# Mutating a minibinder against a Hyphomicrobiales secreted protein

The starting design is a 64-residue minibinder that rests two helices and their neighboring loops against a secreted protein from Hyphomicrobiales.

Target sequence: MRLIRSTIVLASSALASLAAAVVDTQASEWGCEVLLCASSSNPSWHGVPACHPPMDRLISAMSSWGFSWPTCPEAGTGSPGYEKYADCPAGWSVGYSEVGHGTRSEPSLCVQKGRNTCSRREGCSDTISMPRPSRGDPYYFDISAKDGSVSRHWFNLRR

Starting design: MSGERLVTFTLEVDGERLEMEAPESYTQLPAMMRELVKDPSTRKYVRSFFLRLKADFEEARRRQ

In silico complex, binder last:
Amino acid sequence: MRLIRSTIVLASSALASLAAAVVDTQASEWGCEVLLCASSSNPSWHGVPACHPPMDRLISAMSSWGFSWPTCPEAGTGSPGYEKYADCPAGWSVGYSEVGHGTRSEPSLCVQKGRNTCSRREGCSDTISMPRPSRGDPYYFDISAKDGSVSRHWFNLRR
Amino acid sequence: MSGERLVTFTLEVDGERLEMEAPESYTQLPAMMRELVKDPSTRKYVRSFFLRLKADFEEARRRQ
């Protein structure tokens, strides 16, 4: 009796897990539309009238409690990534600053070593830093082909 | 855009050939649609989107 009840509860937990996978079926038409529109880079989705409804729906839904990104099952994409910052220039590495009263590190700097040489008697640092450039298109989907290759498509959600 | 050449884009889905005229710069959307229709489970959605896009382009041209 208890083992049967425990098995039923585990089966119910598995169904709840499948319900989370059913949230991925909200990636029906809407998720595939978002993926297609996000992949447009010339013009961006802003210049494609057919893309306005699905992307506006996305922007509105993003403010909802419990929001999950719609996905397109065949593309094998998960939720999109977000990268606030652009890559640092060649010869620079990502540097970090403290935010939130020092409780978090943010990769907001570009840093370079060995080129900031100054008099050692003056005690200067051999590290140069600069603000890391922002990305104009900070969201991305990675689209996996069946051969294992991945292409990244960047987009923005500014109205 | 202004002065941009229109080209015919085609999509074949389940033996049906779909066509639309769109600015040449839209090449990336049809290419992505062709990739997605290789899998049967997306074909319905890609077909629906292609036809909607076609209708929107045709409507936009009639307003001009």
């Amino acid at each position: 009796m208890r083992l049967i009840r425990s098995t039923i509860v585990l089966a119910s937990s598995a169904l709840a897990s499948l319900a989370a996978a059913v949230v991925d079926t909200q990636a029906s038409e809407w998720g595939c539309e978002v993926l297609l529109c996000a992949s447009s880079s010339n013009p961006s989705w802003h210049g494609v009238p057919a893309c306005h409804p699905p992307m506006d729906r996305l922007i509105s839904a993003m403010s909802s409690w419990g929001f999950s990104w719609p996905t397109c099952p065949e593309a094998g994409t998960g939720s999109p990534g977000y990268e606030k910052y652009a890559d640092c220039p060649a010869g620079w590495s990502v540097g970090y600053s403290e935010v939130g009263h020092g409780t978090r590190s943010e990769p907001s700097l570009c840093v370079q070593k060995g080129r900031n040489t100054c008099s050692r008697r003056e005690g200067c640092s051999d590290t140069i830093s600069m603000p890391r450039p922002s990305r104009g298109d900070p969201y991305y989907f990675d689209i996996s082909a069946k051969d294992g290759s991945v292409s990244r498509h960047w987009f923005n959600l500014r109205r | 855009m202004s002065g941009e050449r229109l080209v015919t884009f085609t999509l074949e889905v389940d033996g049906e050939r779909l066509e639309m005229e769109a600015p040449e710069s839209y090449t990336q959307l049809p290419a992505m649609m062709r990739e997605l229709v290789k899998d049967p489970s997306t074909r319905k959605y890609v077909r629906s989107f292609f036809l909607r896009l076609k209708a929107d382009f045709e409507e936009a041209r009639r307003r001009q």

The binder's first helix gathers around target Leu36. Its second runs from target Glu74, past Glu29 and Glu33, to Ala50. All structures and binding effects here are model predictions, and experiments might show something different.

## 1. S41E

Binder Ser41, in the second helix, lies against target Glu74. With glutamate there, the mutant ranks about the same, and the baseline keeps serine. Glu41 still touches Glu74 despite their like charges, while binder Arg52 loses its salt bridge to target Glu33, apparently at little net cost.

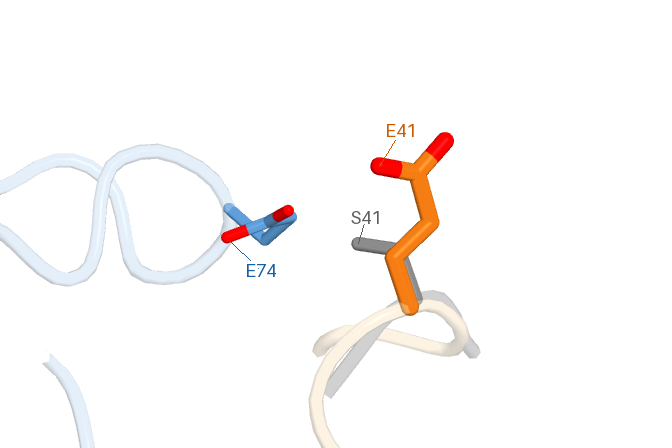
S41E beside target Glu74, with the old side chain gray, the new one orange and the target blue. Throughout, dashed lines are the polar contacts of just the one model drawn; the text follows the consensus of the predictions, so the two can differ.

## 2. Y26T

Binder Tyr26 reaches from a loop to target Pro43 and Val48 and hydrogen-bonds to the backbone of Gly47. Threonine is expected to hurt. The mutant cannot be placed reliably, but its short side chain probably lacks the ring's reach.

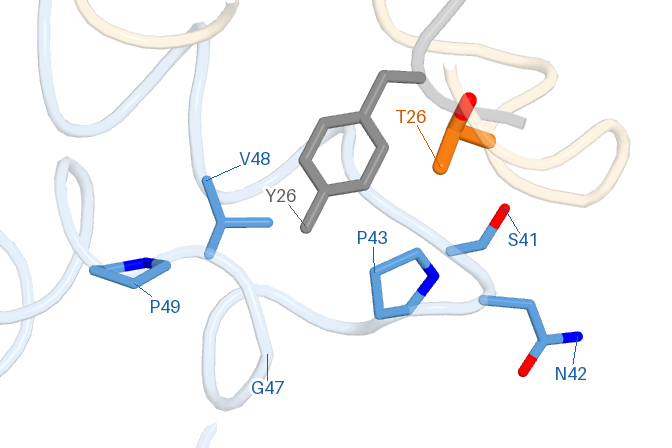
Y26T near target Pro43, Gly47 and Val48.

## 3. R52A

Binder Arg52, in the second helix, forms a salt bridge with target Glu33. Trimming it to alanine ranks worse and leaves the binding geometry uncertain. The lost charge pair may contribute, although S41E loses it too without a penalty.

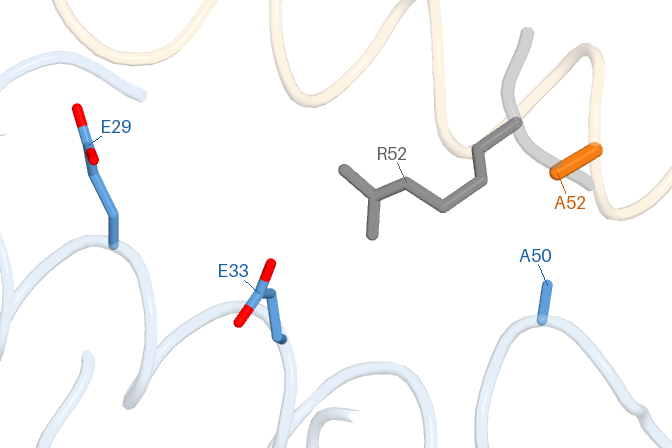
R52A with target Glu29, Glu33 and Ala50.

## 4. M32H

From the first helix, binder Met32 contacts target Leu36, Ser39, Ile143 and His153. Histidine is computed to be unfavorable. No dependable complex emerges; a rigid, polar ring plausibly fits this partly greasy surface less well than flexible methionine.

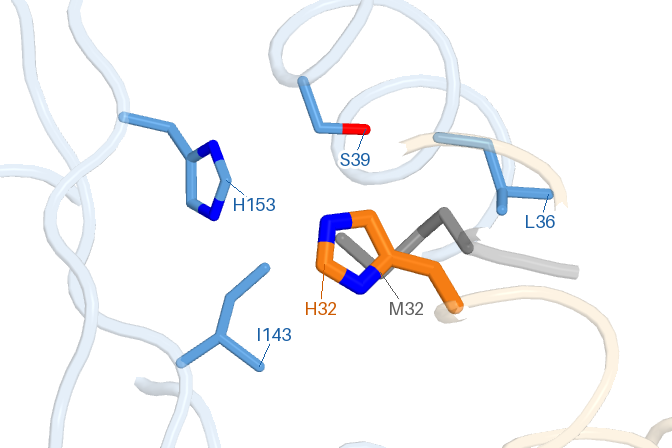
M32H among target Leu36, Ser39, Ile143 and His153.

## 5. L29H

One turn earlier, binder Leu29 nestles against target Leu36, Ser40 and Val48. The histidine mutant ranks worse. Its contacts are unresolved, but burying polar nitrogens between hydrocarbon side chains is likely costly.

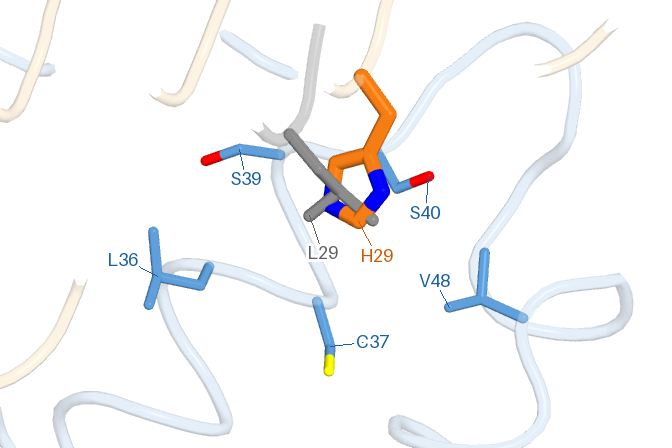
L29H beside target Leu36, Ser40 and Val48.

## 6. T42N

Binder Thr42 touches target Glu74 from early in the second helix. Replacing it with asparagine is expected to hurt, and the mutant finds no convincing placement. Threonine's branched shape may matter, though this contact alone does not explain the result.

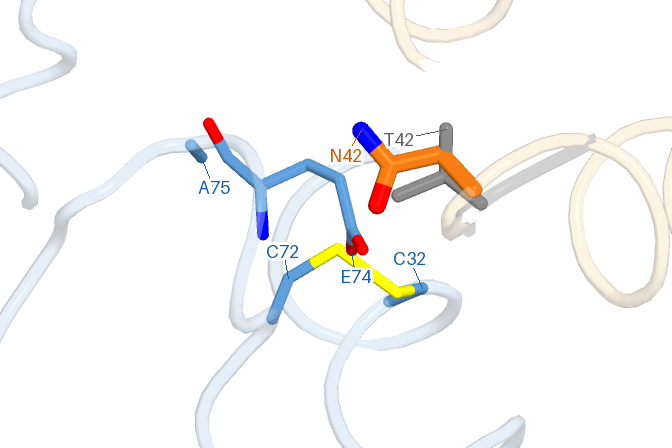
T42N laid onto the baseline's pose, near target Cys32, Cys72, Glu74 and Ala75.

## 7. F49Y

Binder Phe49, midway along the second helix, sits among target Leu36, Cys37, Ala50 and Cys51. Tyrosine adds one hydroxyl, and the mutation is computed to be unfavorable. The resulting arrangement is uncertain, but this nonpolar pocket may offer the hydroxyl neither room nor a partner.

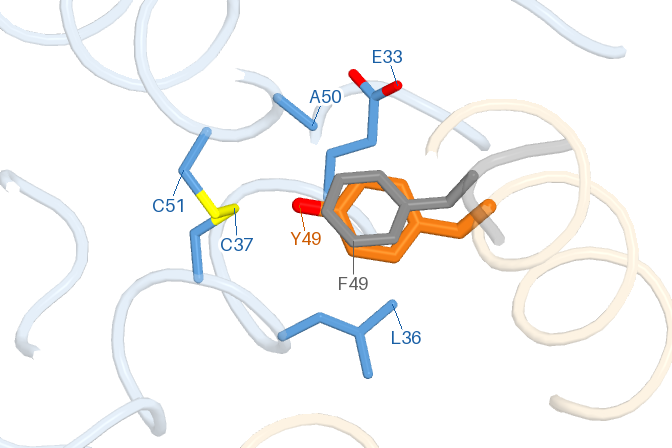
F49Y among target Leu36, Cys37, Ala50 and Cys51.

## 8. L36D

The binder's own Leu36, in the first helix, meets target Leu36 and Ala75. Aspartate ranks worse, with no well-defined docking. A charge probably suits these nonpolar neighbors poorly, and aspartate is also a weak helix former.

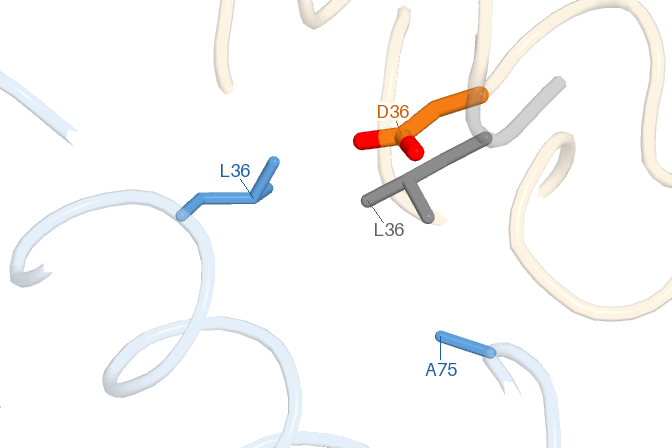
Binder mutation L36D opposite target Leu36 and Ala75.

## 9. Y45M

Binder Tyr45, in the second helix, leans on target Ser28, Glu29 and Cys32. Methionine is expected to help, and this mutant becomes the baseline.

Met45 retains the contacts with Glu29 and Cys32 and exchanges Ser28 for Glu33. Its flexible chain may follow the target helix more closely than a broad ring can. Binder Asp39 also no longer holds its charge close to target Glu74, which could ease repulsion.

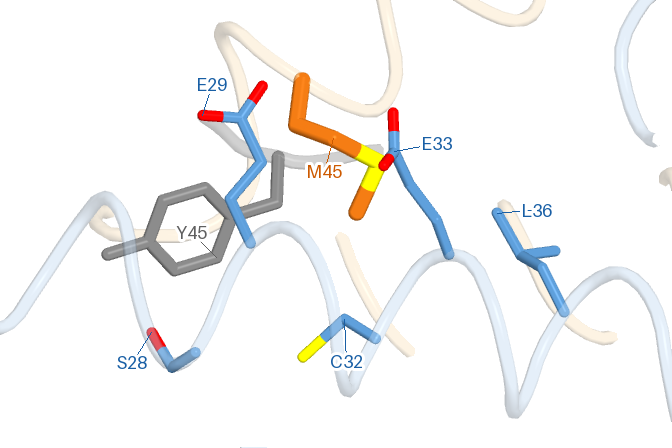
Y45M against target Ser28, Glu29, Cys32 and Glu33.

## 10. M45K

Lysine now replaces binder Met45, which touches target Glu29, Cys32 and Glu33. The mutant ranks far worse and cannot be positioned with confidence. Despite the nearby acids, the site seems to prefer an uncharged group, such as methionine or tyrosine, covering the cysteine and the glutamates' carbon chains.

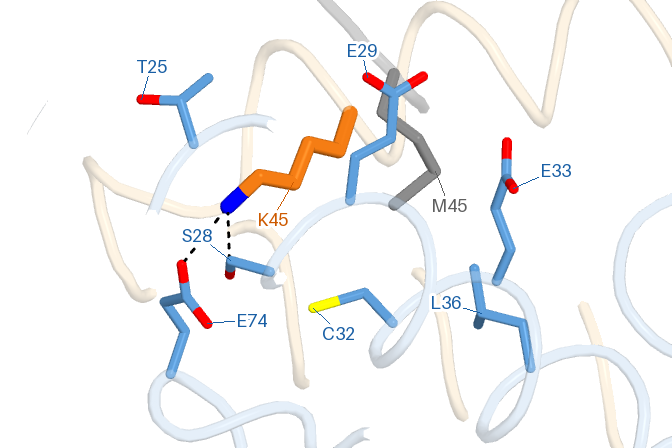
M45K near target Glu29, Cys32, Glu33 and Glu74.

## 11. R52L

In the current baseline, binder Arg52 only grazes target Ala50. Leucine is computed to be strongly unfavorable and yields no reliable complex. So slight a contact does not explain the loss. Since alanine also ranks worse here, arginine's length or positive charge may matter beyond any single salt bridge.

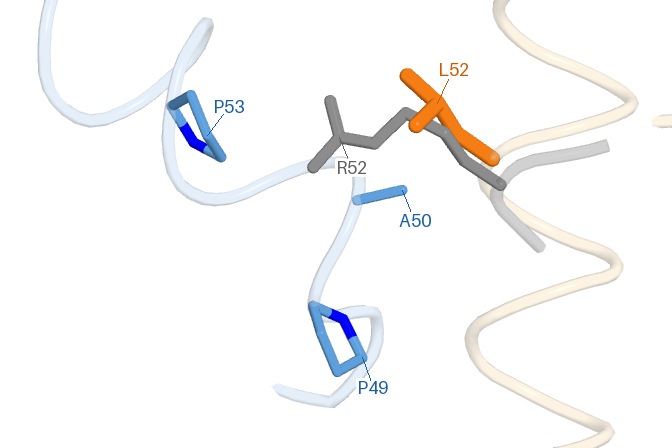
R52L beside target Pro49, Ala50 and Pro53.

## 12. L36P

Binder Leu36 now contacts just target Leu36. Mutation to proline is expected to hurt greatly, and the binding mode becomes unclear. Like aspartate, proline removes leucine's nonpolar reach; lacking a backbone amide hydrogen, it probably disrupts the helix as well.

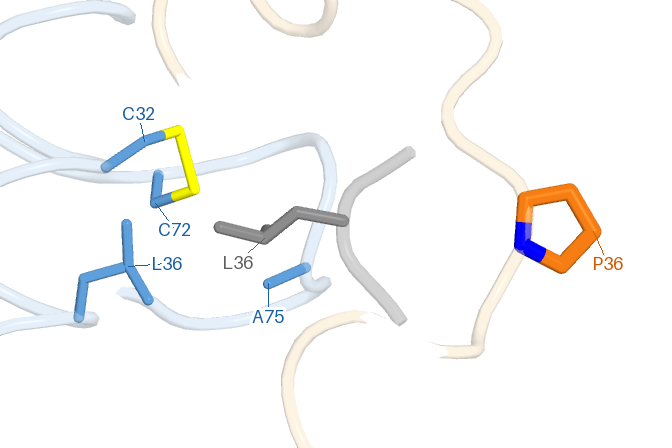
L36P laid onto the baseline's pose, near target Cys32, Leu36, Cys72 and Ala75.

## 13. D56A

Farther along the second helix, binder Asp56 touches target Pro49 and hydrogen-bonds to the backbone of Ala50. Alanine ranks far worse, with no settled placement. A methyl group cannot make that bond, which likely anchors this end of the interface.

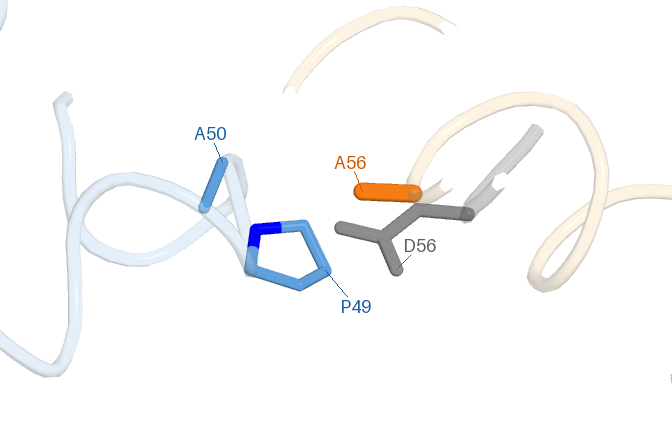
D56A next to target Pro49 and Ala50.

## 14. V7I

Binder Val7 lies in the first strand and makes no lasting contact with the target. Isoleucine is computed to be favorable and joins Y45M in the baseline.

Ile7 likewise stays off the interface, and binder Tyr26 loses its hydrogen bond to target Gly47, so the contacts do not explain the gain. The extra carbon may improve packing within the binder.

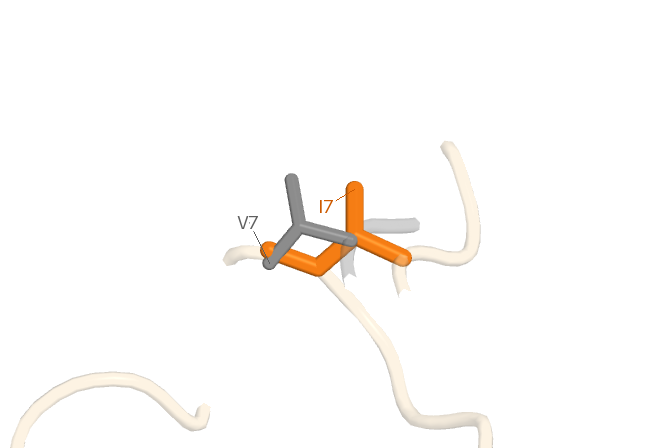
V7I, with no target residue close enough to draw.

## 15. L53W

Binder Leu53, in the second helix, brushes target Val48 and Ala50. The tryptophan mutant ranks better and becomes the baseline.

Trp53 touches the same residues just as lightly, but binder Gln28 now rests against target Ser40. The benefit may be indirect, with the larger ring adjusting how the helices sit.

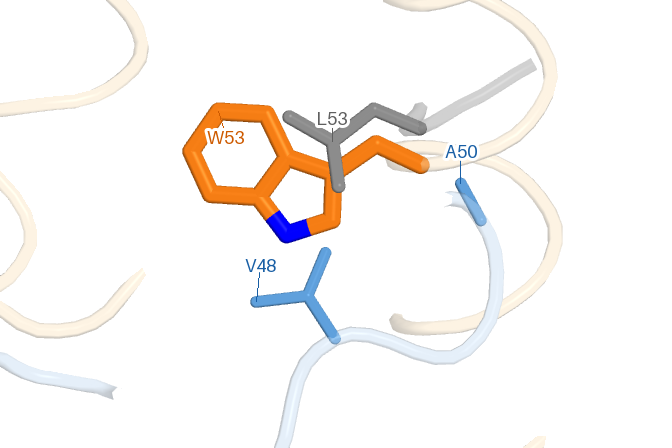
L53W near target Val48 and Ala50.

## 16. M33I

Binder Met33, in the first helix, presses against target Leu36. Isoleucine is expected to hurt substantially, so methionine stays.

Ile33 preserves that contact, but binder Gln28 loses its packing against target Ser40 and its hydrogen bonds to the backbone of target Ser41 and Asn42. Isoleucine branches close to the main chain, which may shift the helix enough to dislodge Gln28.

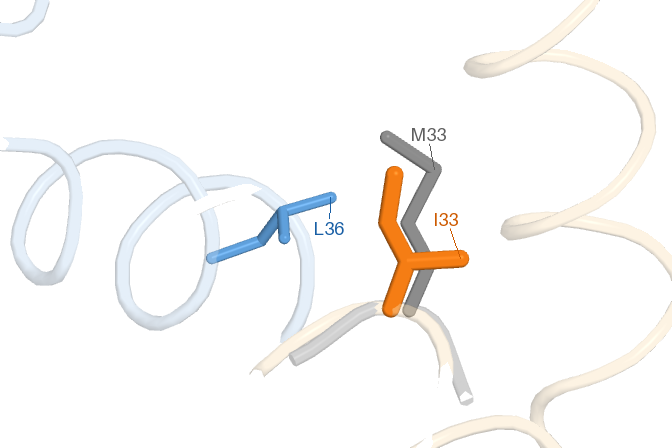
M33I beside target Leu36.

## The final design and what the target favors

The best design carries V7I, Y45M and L53W. It ranks far better than the start, and its interface is predicted with confidence.

Final design: MSGERLITFTLEVDGERLEMEAPESYTQLPAMMRELVKDPSTRKMVRSFFLRWKADFEEARRRQ

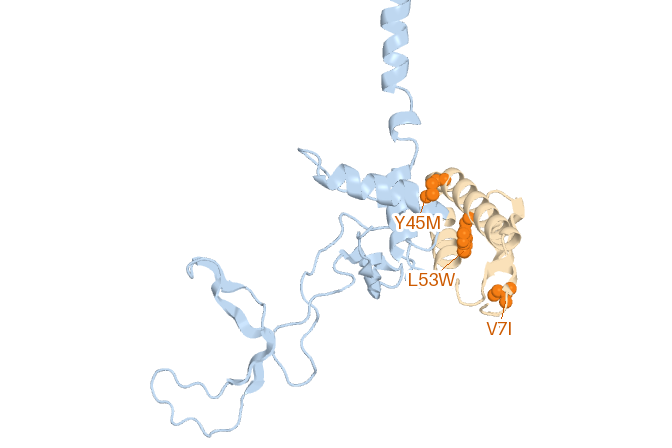
The final complex, with the target pale blue, the binder pale orange and the side chains that differ from the start as orange spheres.

The predictions favor a nonpolar cluster around target Leu36, supplied by binder Leu29, Met32, Met33 and Phe49, with flexible, uncharged Met45 across target Glu29, Cys32 and Glu33. At the edges, they favor polar groups that bond to the target backbone: binder Asp56 at target Ala50 and, though never mutated, binder Gln28 at target Ser41 and Asn42. Binder Tyr26 on target Pro43 and binder Thr42 on target Glu74 both outrank their replacements.

The binder's Ile7, Leu36, Arg52 and Trp53 are also preferred, although they make little direct contact in the final complex. The predictions argue against polar or charged groups in the nonpolar cluster, lysine at binder position 45, isoleucine at 33, aspartate or proline at 36, and shorter side chains at 26, 52 and 56.